Researcher: The target is the tRNA threonylcarbamoyladenosine biosynthesis protein TsaE from the SAR116 cluster.

Target sequence: MLDSLALTLTDLSATRAFAAALSRFIAPGRVFCLSGPLGAGKSEMARAMITASCGPQDDIPSPTFTLVQPYQANGGFEVWHMDLYRLETPAQVLALGVEDAFFDCCCLIEWSDKITDLLPSDQVRIDLAMGPDEGSRVVALAASPDLLHIFKQDFFA

Starting minibinder: MKKKITPEELDKKFLEFLEKAANMSNEEFKEKFEELMEDLSDPDDEEIQEYIELYAKQLQFIYFRRQRRELRRLLR

Computed backbone of the complex, before any changes:
Amino acid sequence: MLDSLALTLTDLSATRAFAAALSRFIAPGRVFCLSGPLGAGKSEMARAMITASCGPQDDIPSPTFTLVQPYQANGGFEVWHMDLYRLETPAQVLALGVEDAFFDCCCLIEWSDKITDLLPSDQVRIDLAMGPDEGSRVVALAASPDLLHIFKQDFFA
Amino acid sequence: MKKKITPEELDKKFLEFLEKAANMSNEEFKEKFEELMEDLSDPDDEEIQEYIELYAKQLQFIYFRRQRRELRRLLR
């Protein structure tokens, strides 16, 4: 179902370029799942994707206590940045309105393993880890074959 | 004794509200949301008040989405 790609992002500029390439797939009904240890850059990746698709933001708040932060995309739909770490039950997640959001919004979800059974099969998974050098990151991208093919053409062009 | 709530207790009450929200009508949600905010108010504790405001914004957002979903069903 999903194909995968792994690479090293050498610095912040590389991370921003990767986020910009991914942001081209931001559309209603798309779900991006960000995973990785604390400090691996999940929020930085999400922030870069939001900036690329919704324009400059004065402040993109930390998701420490934020469950859902909506942003207005240039295409006339919302992008939801969600952090599910603090949620304990499926009922709590459903109360956020995720079922409707998966249909009419683009969702960027941290800690999505809380809702594995609710996630669409064509989700885009972004797994981040600390890289071998200071400031670098290893990223594993998993997505549908069609999306990954287009992403490779764009990003490695 | 009843007034001093910790951040952990506040978080627990918020999560309990979310748990029950799936079974509420939109009218019940609004009523229970207002009751929760009245019960939690602590104007003398700036840190707790900041948490309360964050939760209130989140519940207001959820309420708006619930109303929008209901309207969408009526139009379709």
């Amino acid at each position: 179902m999903l194909d995968s790609l792994a690479l090293t992002l050498t610095d912040l500029s590389a991370t921003r370029a990767f986020a910009a390439a991914l942001s081209r797939f931001i559309a209603p009904g798309r779900v991006f799942c960000l995973s990785g240890p604390l400090g691996a850059g999940k929020s930085e990746m999400a922030r870069a994707m939001i900036t690329a698709s919704c324009g400059p933001q004065d402040d993109i708040p930390s998701p420490t206590f934020t469950l859902v932060q909506p942003y207005q995309a240039n295409g006339g739909f919302e992008v939801w940045h969600m952090d599910l770490y603090r949620l304990e039950t499926p009922a709590q997640v459903l109360a956020l309105g995720v079922e409707d959001a998966f249909f009419d919004c683009c969702c960027l979800i941290e800690w999505s393993d809380k809702i594995t059974d609710l996630l669409p099969s064509d989700q885009v998974r972004i797994d981040l880890a600390m890289g071998p050098d200071e400031g670098s990151r290893v990223v594993a991208l998993a997505a549908s074959p069609d999306l990954l093919h287009i992403f490779k053409q764009d990003f490695f062009a | 004794m009843k007034k001093k709530i910790t951040p952990e207790e506040l978080d627990k009450k918020f999560l309990e509200f979310l748990e029950k929200a799936a079974n509420m009508s939109n009218e019940e949600f609004k009523e229970k949301f207002e009751e929760l905010m009245e019960d939690l108010s602590d104007p003398d504790d700036e840190e707790i008040q900041e948490y309360i405001e964050l939760y209130a914004k989140q519940l207001q957002f959820i309420y708006f989405r619930r109303q929008r979903r209901e309207l969408r069903r009526l139009l379709r």

Modeller: All structures and binding outcomes here are computed, not measured.

Researcher: What does Asp11Asn + Glu19Gly + Asn23Gln do to the binder?

Modeller: It ranks level with the starting design, which remains the current lead. In helix 1, Asn11 trades a salt bridge to target Arg86 for a hydrogen bond, Gly19 gives up hydrogen bonds to target Thr89 and Gln92, and position 23 stays off the interface. Neither acidic side chain seems essential.

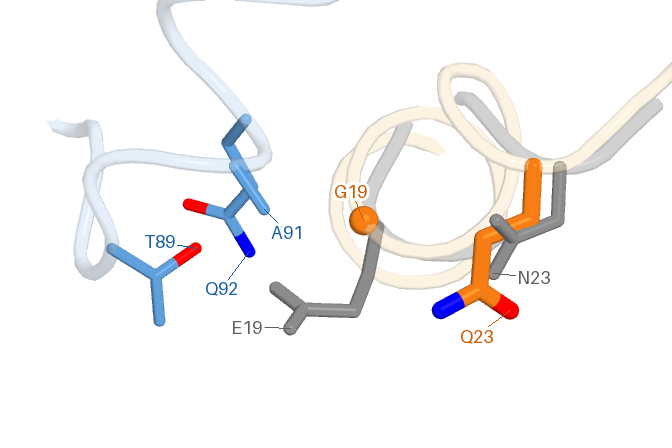
Glu19Gly and Asn23Gln with target Thr89, Ala91 and Gln92; old side chains are gray, new ones orange and target residues blue. Each close-up shows one of several predicted models, with close polar atoms joined by dashes; the text counts only contacts that most of the models share.

Researcher: And Leu54Ala + Gln58Asp?

Modeller: The predicted effect is neutral, so the lead stays. In helix 3, Ala54 rests against target Phe65, which leucine only grazed. Asp58 meets target Thr66 and hydrogen-bonds to the backbone of Leu67 instead of Val68. Binder Tyr55 loses its hydrogen bond to target Arg86, so gains and losses may cancel.

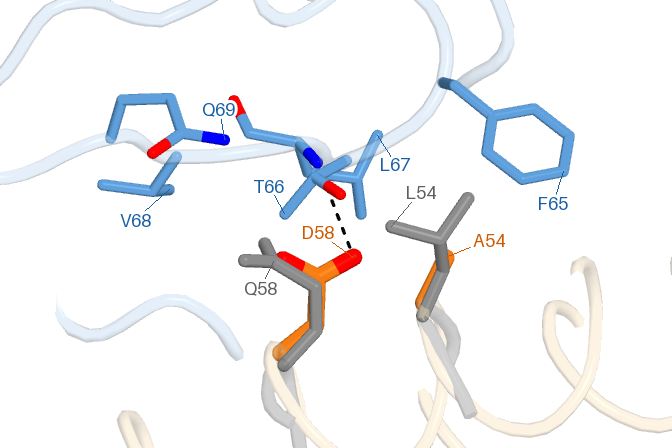
Leu54Ala and Gln58Asp with target Phe65, Thr66, Leu67 and Val68.

Researcher: How does Leu18Gln + Ala21Gly fare?

Modeller: It scores far below the current lead, and the complex cannot be modelled reliably. In the lead, Leu18 lies against target Gln92 and Ala95, while Ala21 brushes Ala95. A polar glutamine may suit that site poorly, and glycine may loosen helix 1.

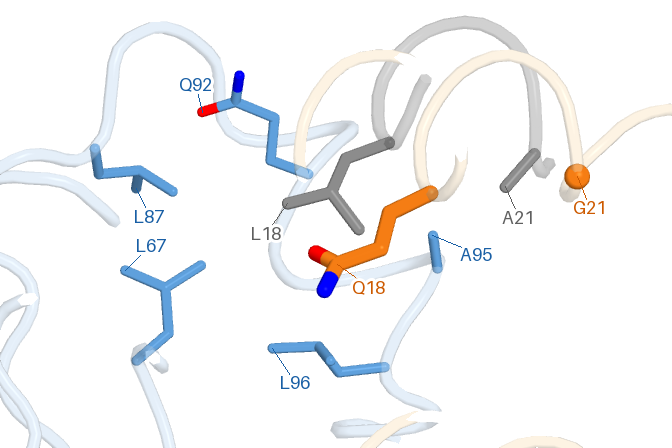
Leu18Gln and Ala21Gly with target Gln92, Ala95 and Leu96.

Researcher: What about Glu19Arg + Gln58Ile + Phe61Tyr?

Modeller: This ranks much lower, with no trustworthy placement on the target. Arg19 reverses a charge, and isoleucine cannot make Gln58's side-chain hydrogen bond to the target backbone. Tyrosine adds a hydroxyl where Phe61 sits among target Val68, Pro70 and Trp80. Any of these could be responsible.

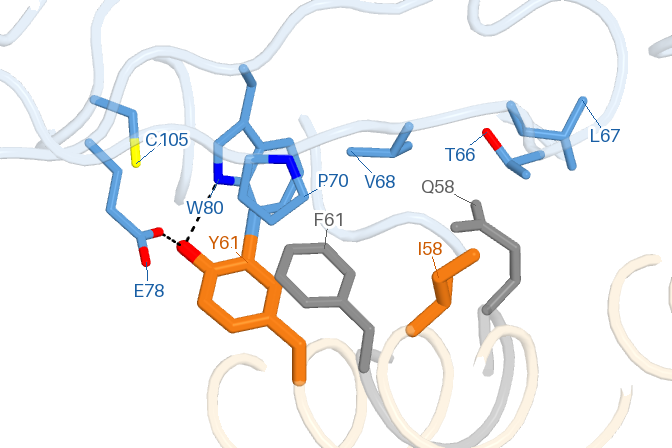
Gln58Ile and Phe61Tyr with target Val68, Pro70 and Trp80.

Researcher: Next is Leu18Met + Arg65Phe + Arg69Asp.

Modeller: It is predicted to diminish binding sharply. Met18 keeps leucine's contacts and reaches target Leu96. Phe65 still touches target Trp80 but loses the salt bridge to Asp104, while Asp69 puts a negative charge beside target Asp100, arginine's former partner. Poorer charge matching is a plausible cause, although binder Gln58 also loses its backbone hydrogen bond.

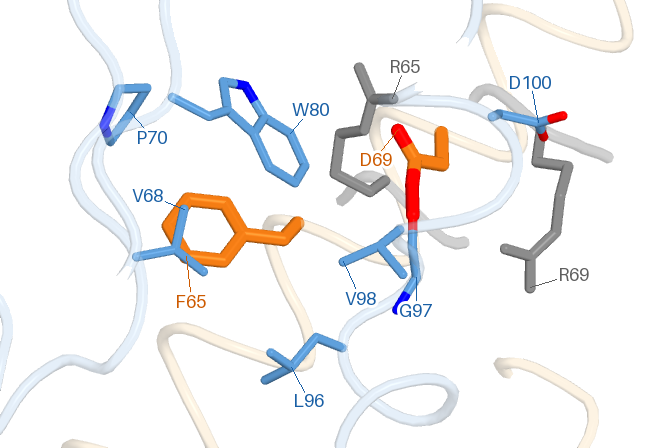
Arg65Phe and Arg69Asp with target Trp80, Leu96 and Asp100.

Researcher: And Glu19Ile + Tyr55Leu + Arg72Tyr?

Modeller: The predicted effect is strongly negative. Ile19 touches target Gln92 without glutamate's hydrogen bonds, Leu55 cannot bond to target Arg86, and Tyr72 drops the salt bridge to target Asp104. Binder Phe14, Leu15 and Leu18 also lose contacts, suggesting that helix 1 sits differently.

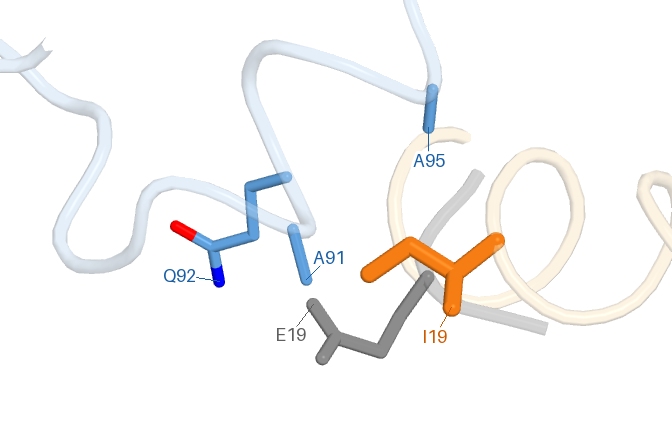
Glu19Ile with target Ala91, Gln92 and Ala95, the old binder overlaid on the new pose.

Researcher: Where does Leu15Ser + Glu19Asn + Arg69His land?

Modeller: Far below the current lead. Ser15 swaps leucine's packing against target Gln92 for an extra hydrogen bond, and Asn19 bonds to target Thr89 but no longer Gln92. His69, probably mostly uncharged, stays beside target Asp100 without a salt bridge. The lost packing and charge may both matter.

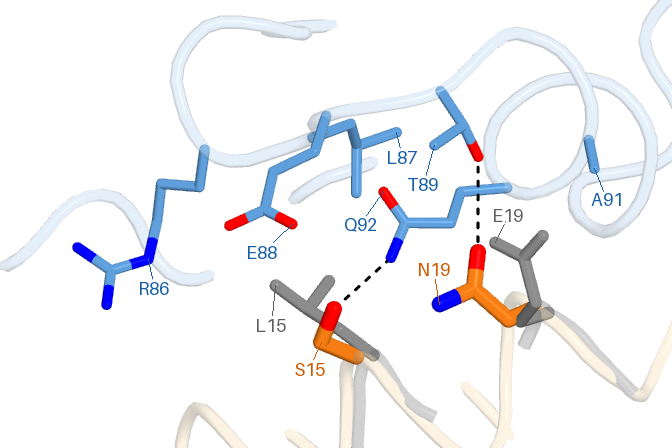
Leu15Ser and Glu19Asn with target Thr89 and Gln92.

Researcher: What happens with Leu18Phe + Tyr51Leu + Phe61Val?

Modeller: The candidate ranks much lower, and its bound position is uncertain. Phe18 may crowd target Gln92 and Ala95, Leu51 removes a ring that lay against target Phe65, and Val61 may be too small to span target Val68, Pro70 and Trp80.

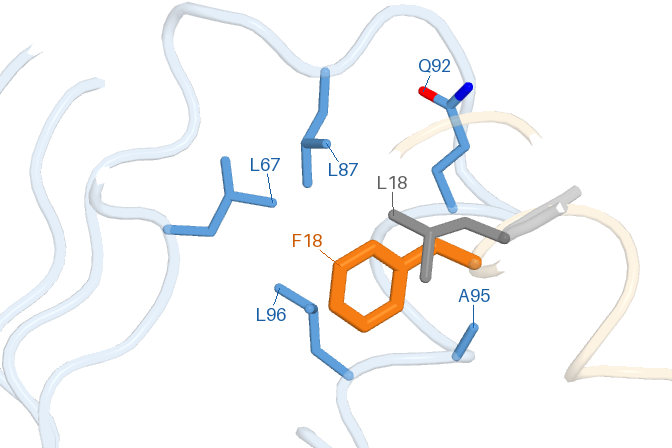
Leu18Phe with target Gln92, Ala95 and Leu96.

Researcher: And Leu18Val + Phe61Tyr?

Modeller: It scores far below the lead, again without a dependable model of the complex. Valine is shorter and less suited to a helix than leucine, and tyrosine brings polarity to the patch around target Trp80. Both sites look sensitive, but neither substitution is tested alone.

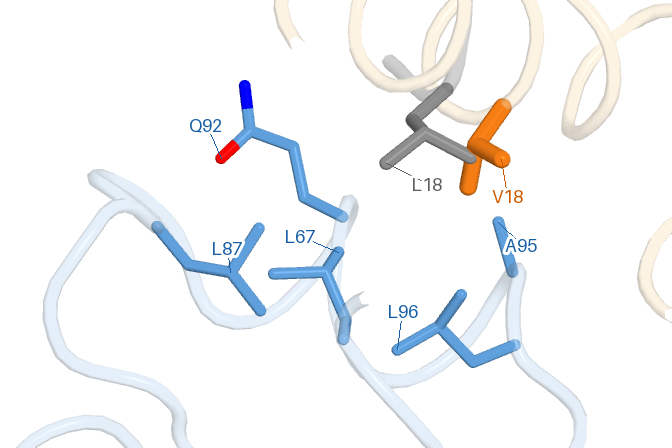
Leu18Val with target Gln92, Ala95 and Leu96.

Researcher: What about Glu19Ser + Leu54Tyr + Gln58Asn?

Modeller: The predicted effect is negative. Ser19 keeps a hydrogen bond to target Gln92 but loses Thr89, Tyr54 leans on target Thr66, and Asn58 preserves the bond to target Val68's backbone. These contacts do not clearly explain the drop.

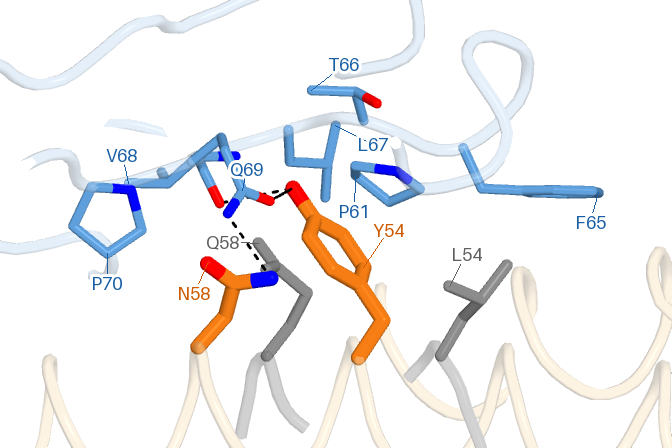
Leu54Tyr and Gln58Asn with target Phe65, Thr66 and Val68.

Researcher: How does Ala22Thr + Leu54Ala compare?

Modeller: It ranks higher and becomes the current lead. Ala22 had no lasting contact, whereas Thr22 reaches target Leu94 and Ala95, and binder Glu19 now rests against target Gln92. Ala54 only skims target Phe65, as leucine did. Threonine's extra bulk plausibly extends the helix 1 interface, though the pair shares the credit.

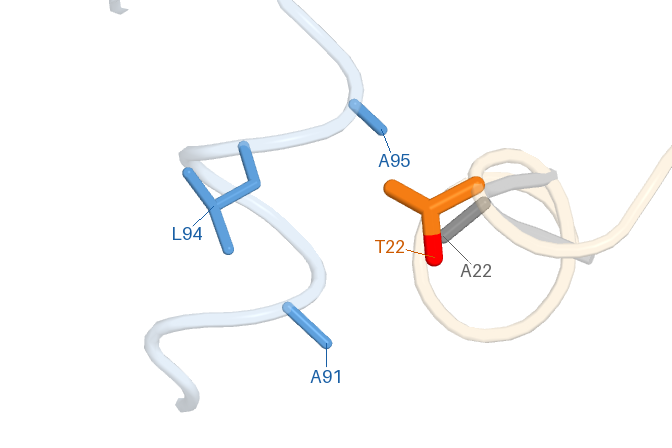
Ala22Thr with target Ala91, Leu94 and Ala95.

Researcher: On that lead, what does Asp11Trp + Arg65Leu do?

Modeller: It is predicted to diminish binding. Trp11 lies against target Arg86 and Leu87 in place of a salt bridge. Leu65 keeps touching target Trp80 but loses the bridges Arg65 makes to Glu78 and Asp104 in this lead. Nonpolar contact seems a poor exchange for these charge pairs.

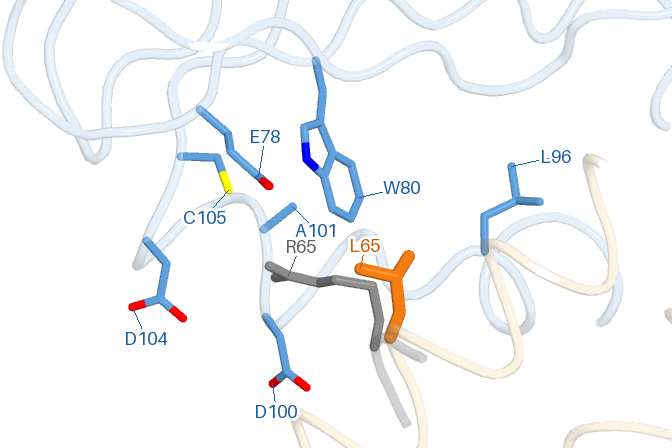
Arg65Leu with target Glu78, Trp80 and Asp104.

Researcher: And Leu10Ala + Tyr51Met + Arg69Lys?

Modeller: This scores above the current lead and replaces it. Position 10 stays off the interface, flexible Met51 takes over tyrosine's contact with target Phe65, and Lys69 keeps the salt bridge to target Asp100. The partners are unchanged, so the source of the gain is unclear.

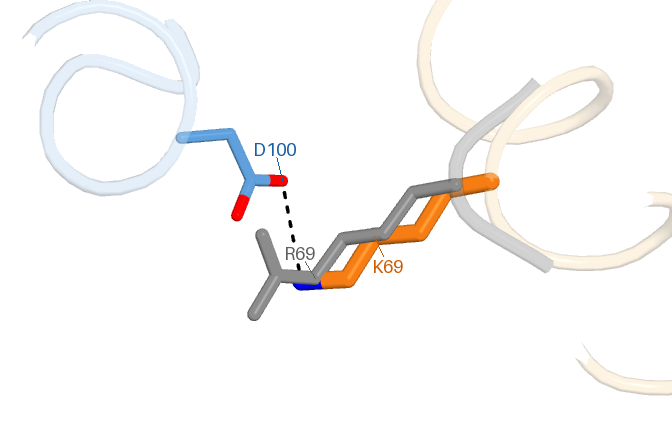
Arg69Lys with target Asp100.

Researcher: What about Lys4Pro + Ile5Val + Glu31Lys?

Modeller: It ranks about the same and is not carried forward. Positions 4 and 5, in the opening loop, and 31, in helix 2, do not engage the target, although binder Tyr55 gains packing against target Arg86.

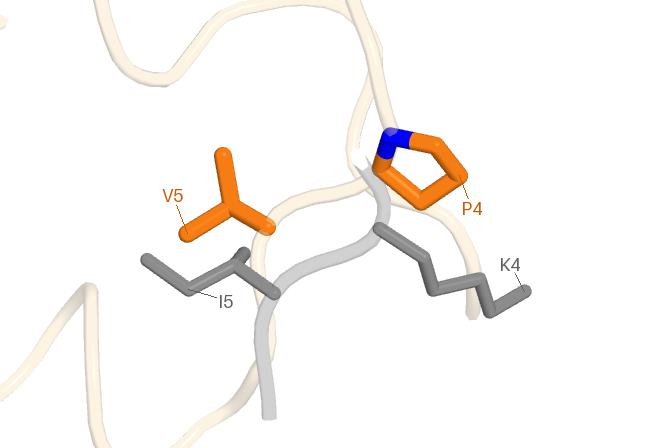
Lys4Pro and Ile5Val, with no target residue nearby.

Researcher: And Ile5Val + Lys12Arg?

Modeller: Predicted binding is essentially unchanged, so the lead stands. Both substitutions are conservative, and neither position holds a contact with the target.

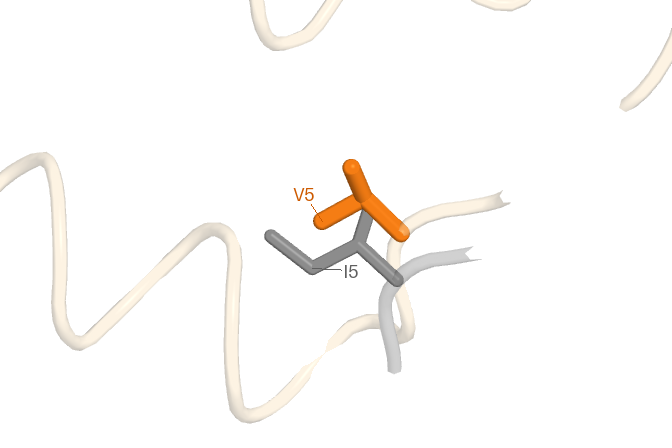
Ile5Val, with no target residue in range.

Researcher: How about Lys4Pro + Ser25Thr?

Modeller: It scores on a par with the lead, which stays. Both are loop positions outside the interface, which probably explains the tolerance.

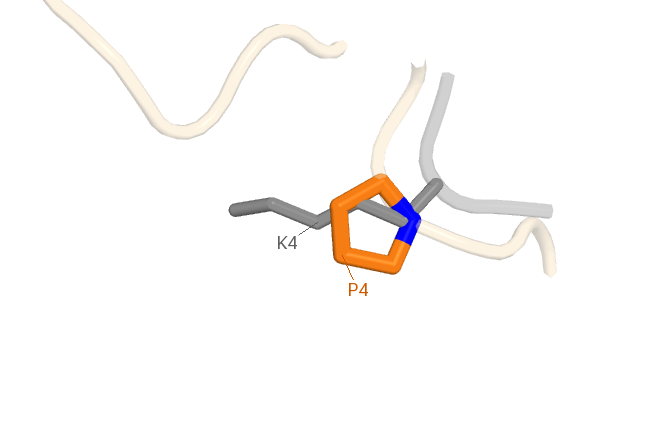
Lys4Pro, with no target residue close by.

Researcher: What does Lys32Glu + Gln49Glu + Gln58Asp give?

Modeller: A neutral predicted effect, leaving the lead in place. Positions 32 and 49 are clear of the target. Asp58 matches what Gln58 does in this lead, touching target Thr66 and Leu67 and bonding to the backbone of Leu67 and Val68. Binder Tyr55 again loses its bond to target Arg86, apparently at little cost.

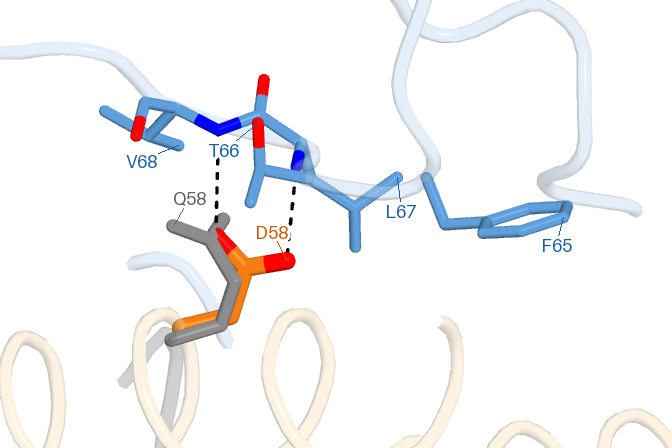
Gln58Asp with target Thr66, Leu67 and Val68.

Researcher: And Phe14Tyr + Gln58Asn?

Modeller: It ranks far lower. Tyr14 still meets target Leu67, but brings a hydroxyl to a nonpolar contact. Asn58 touches only target Thr66 and loses the backbone hydrogen bonds, while binder Phe61 loses target Val68 and Tyr55 its bond to Arg86. Since aspartate is tolerated at 58, shorter length alone is an unlikely explanation.

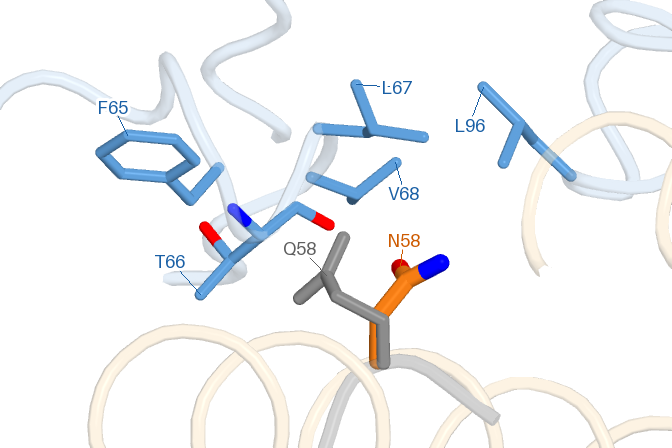
Gln58Asn with target Thr66, Leu67 and Val68.

Researcher: Which design is best overall?

Modeller: The one carrying Leu10Ala + Ala22Thr + Tyr51Met + Leu54Ala + Arg69Lys. It ranks far higher than the start, with a confidently predicted interface.

Final sequence: MKKKITPEEADKKFLEFLEKATNMSNEEFKEKFEELMEDLSDPDDEEIQEMIEAYAKQLQFIYFRRQRKELRRLLR

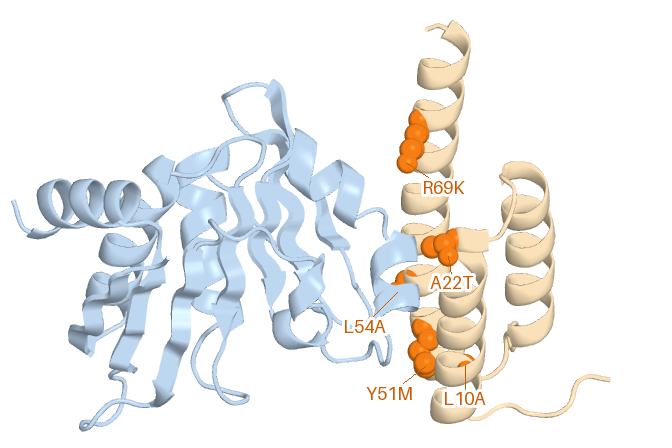
The final complex, with the target pale blue, the binder pale orange and side chains that differ from the start as orange spheres.

Researcher: What does this target want from a binder?

Modeller: The predictions favor nonpolar packing from helices 1 and 3, supported by matched charges, though every inference comes from grouped substitutions. On helix 1, they favor Phe14 against target Leu67, Leu15 and Leu18 around target Gln92, and Thr22 reaching target Leu94 and Ala95. Asp11 and Glu19 supply polar contacts but seem more negotiable.

On helix 3, they favor Met51 and a small Ala54 beside target Phe65, glutamine or aspartate at 58 to bond with the target backbone, Phe61 among target Val68, Pro70 and Trp80, and Ile62 against target Leu96. Positive side chains at binder positions 65 and 69 suit target Glu78, Asp104 and Asp100.

They argue against replacing Leu18 or Phe61, removing either positive charge, or putting asparagine or isoleucine at 58, since every candidate that does so ranks lower. The loop substitutions tried away from the interface offer no predicted gain.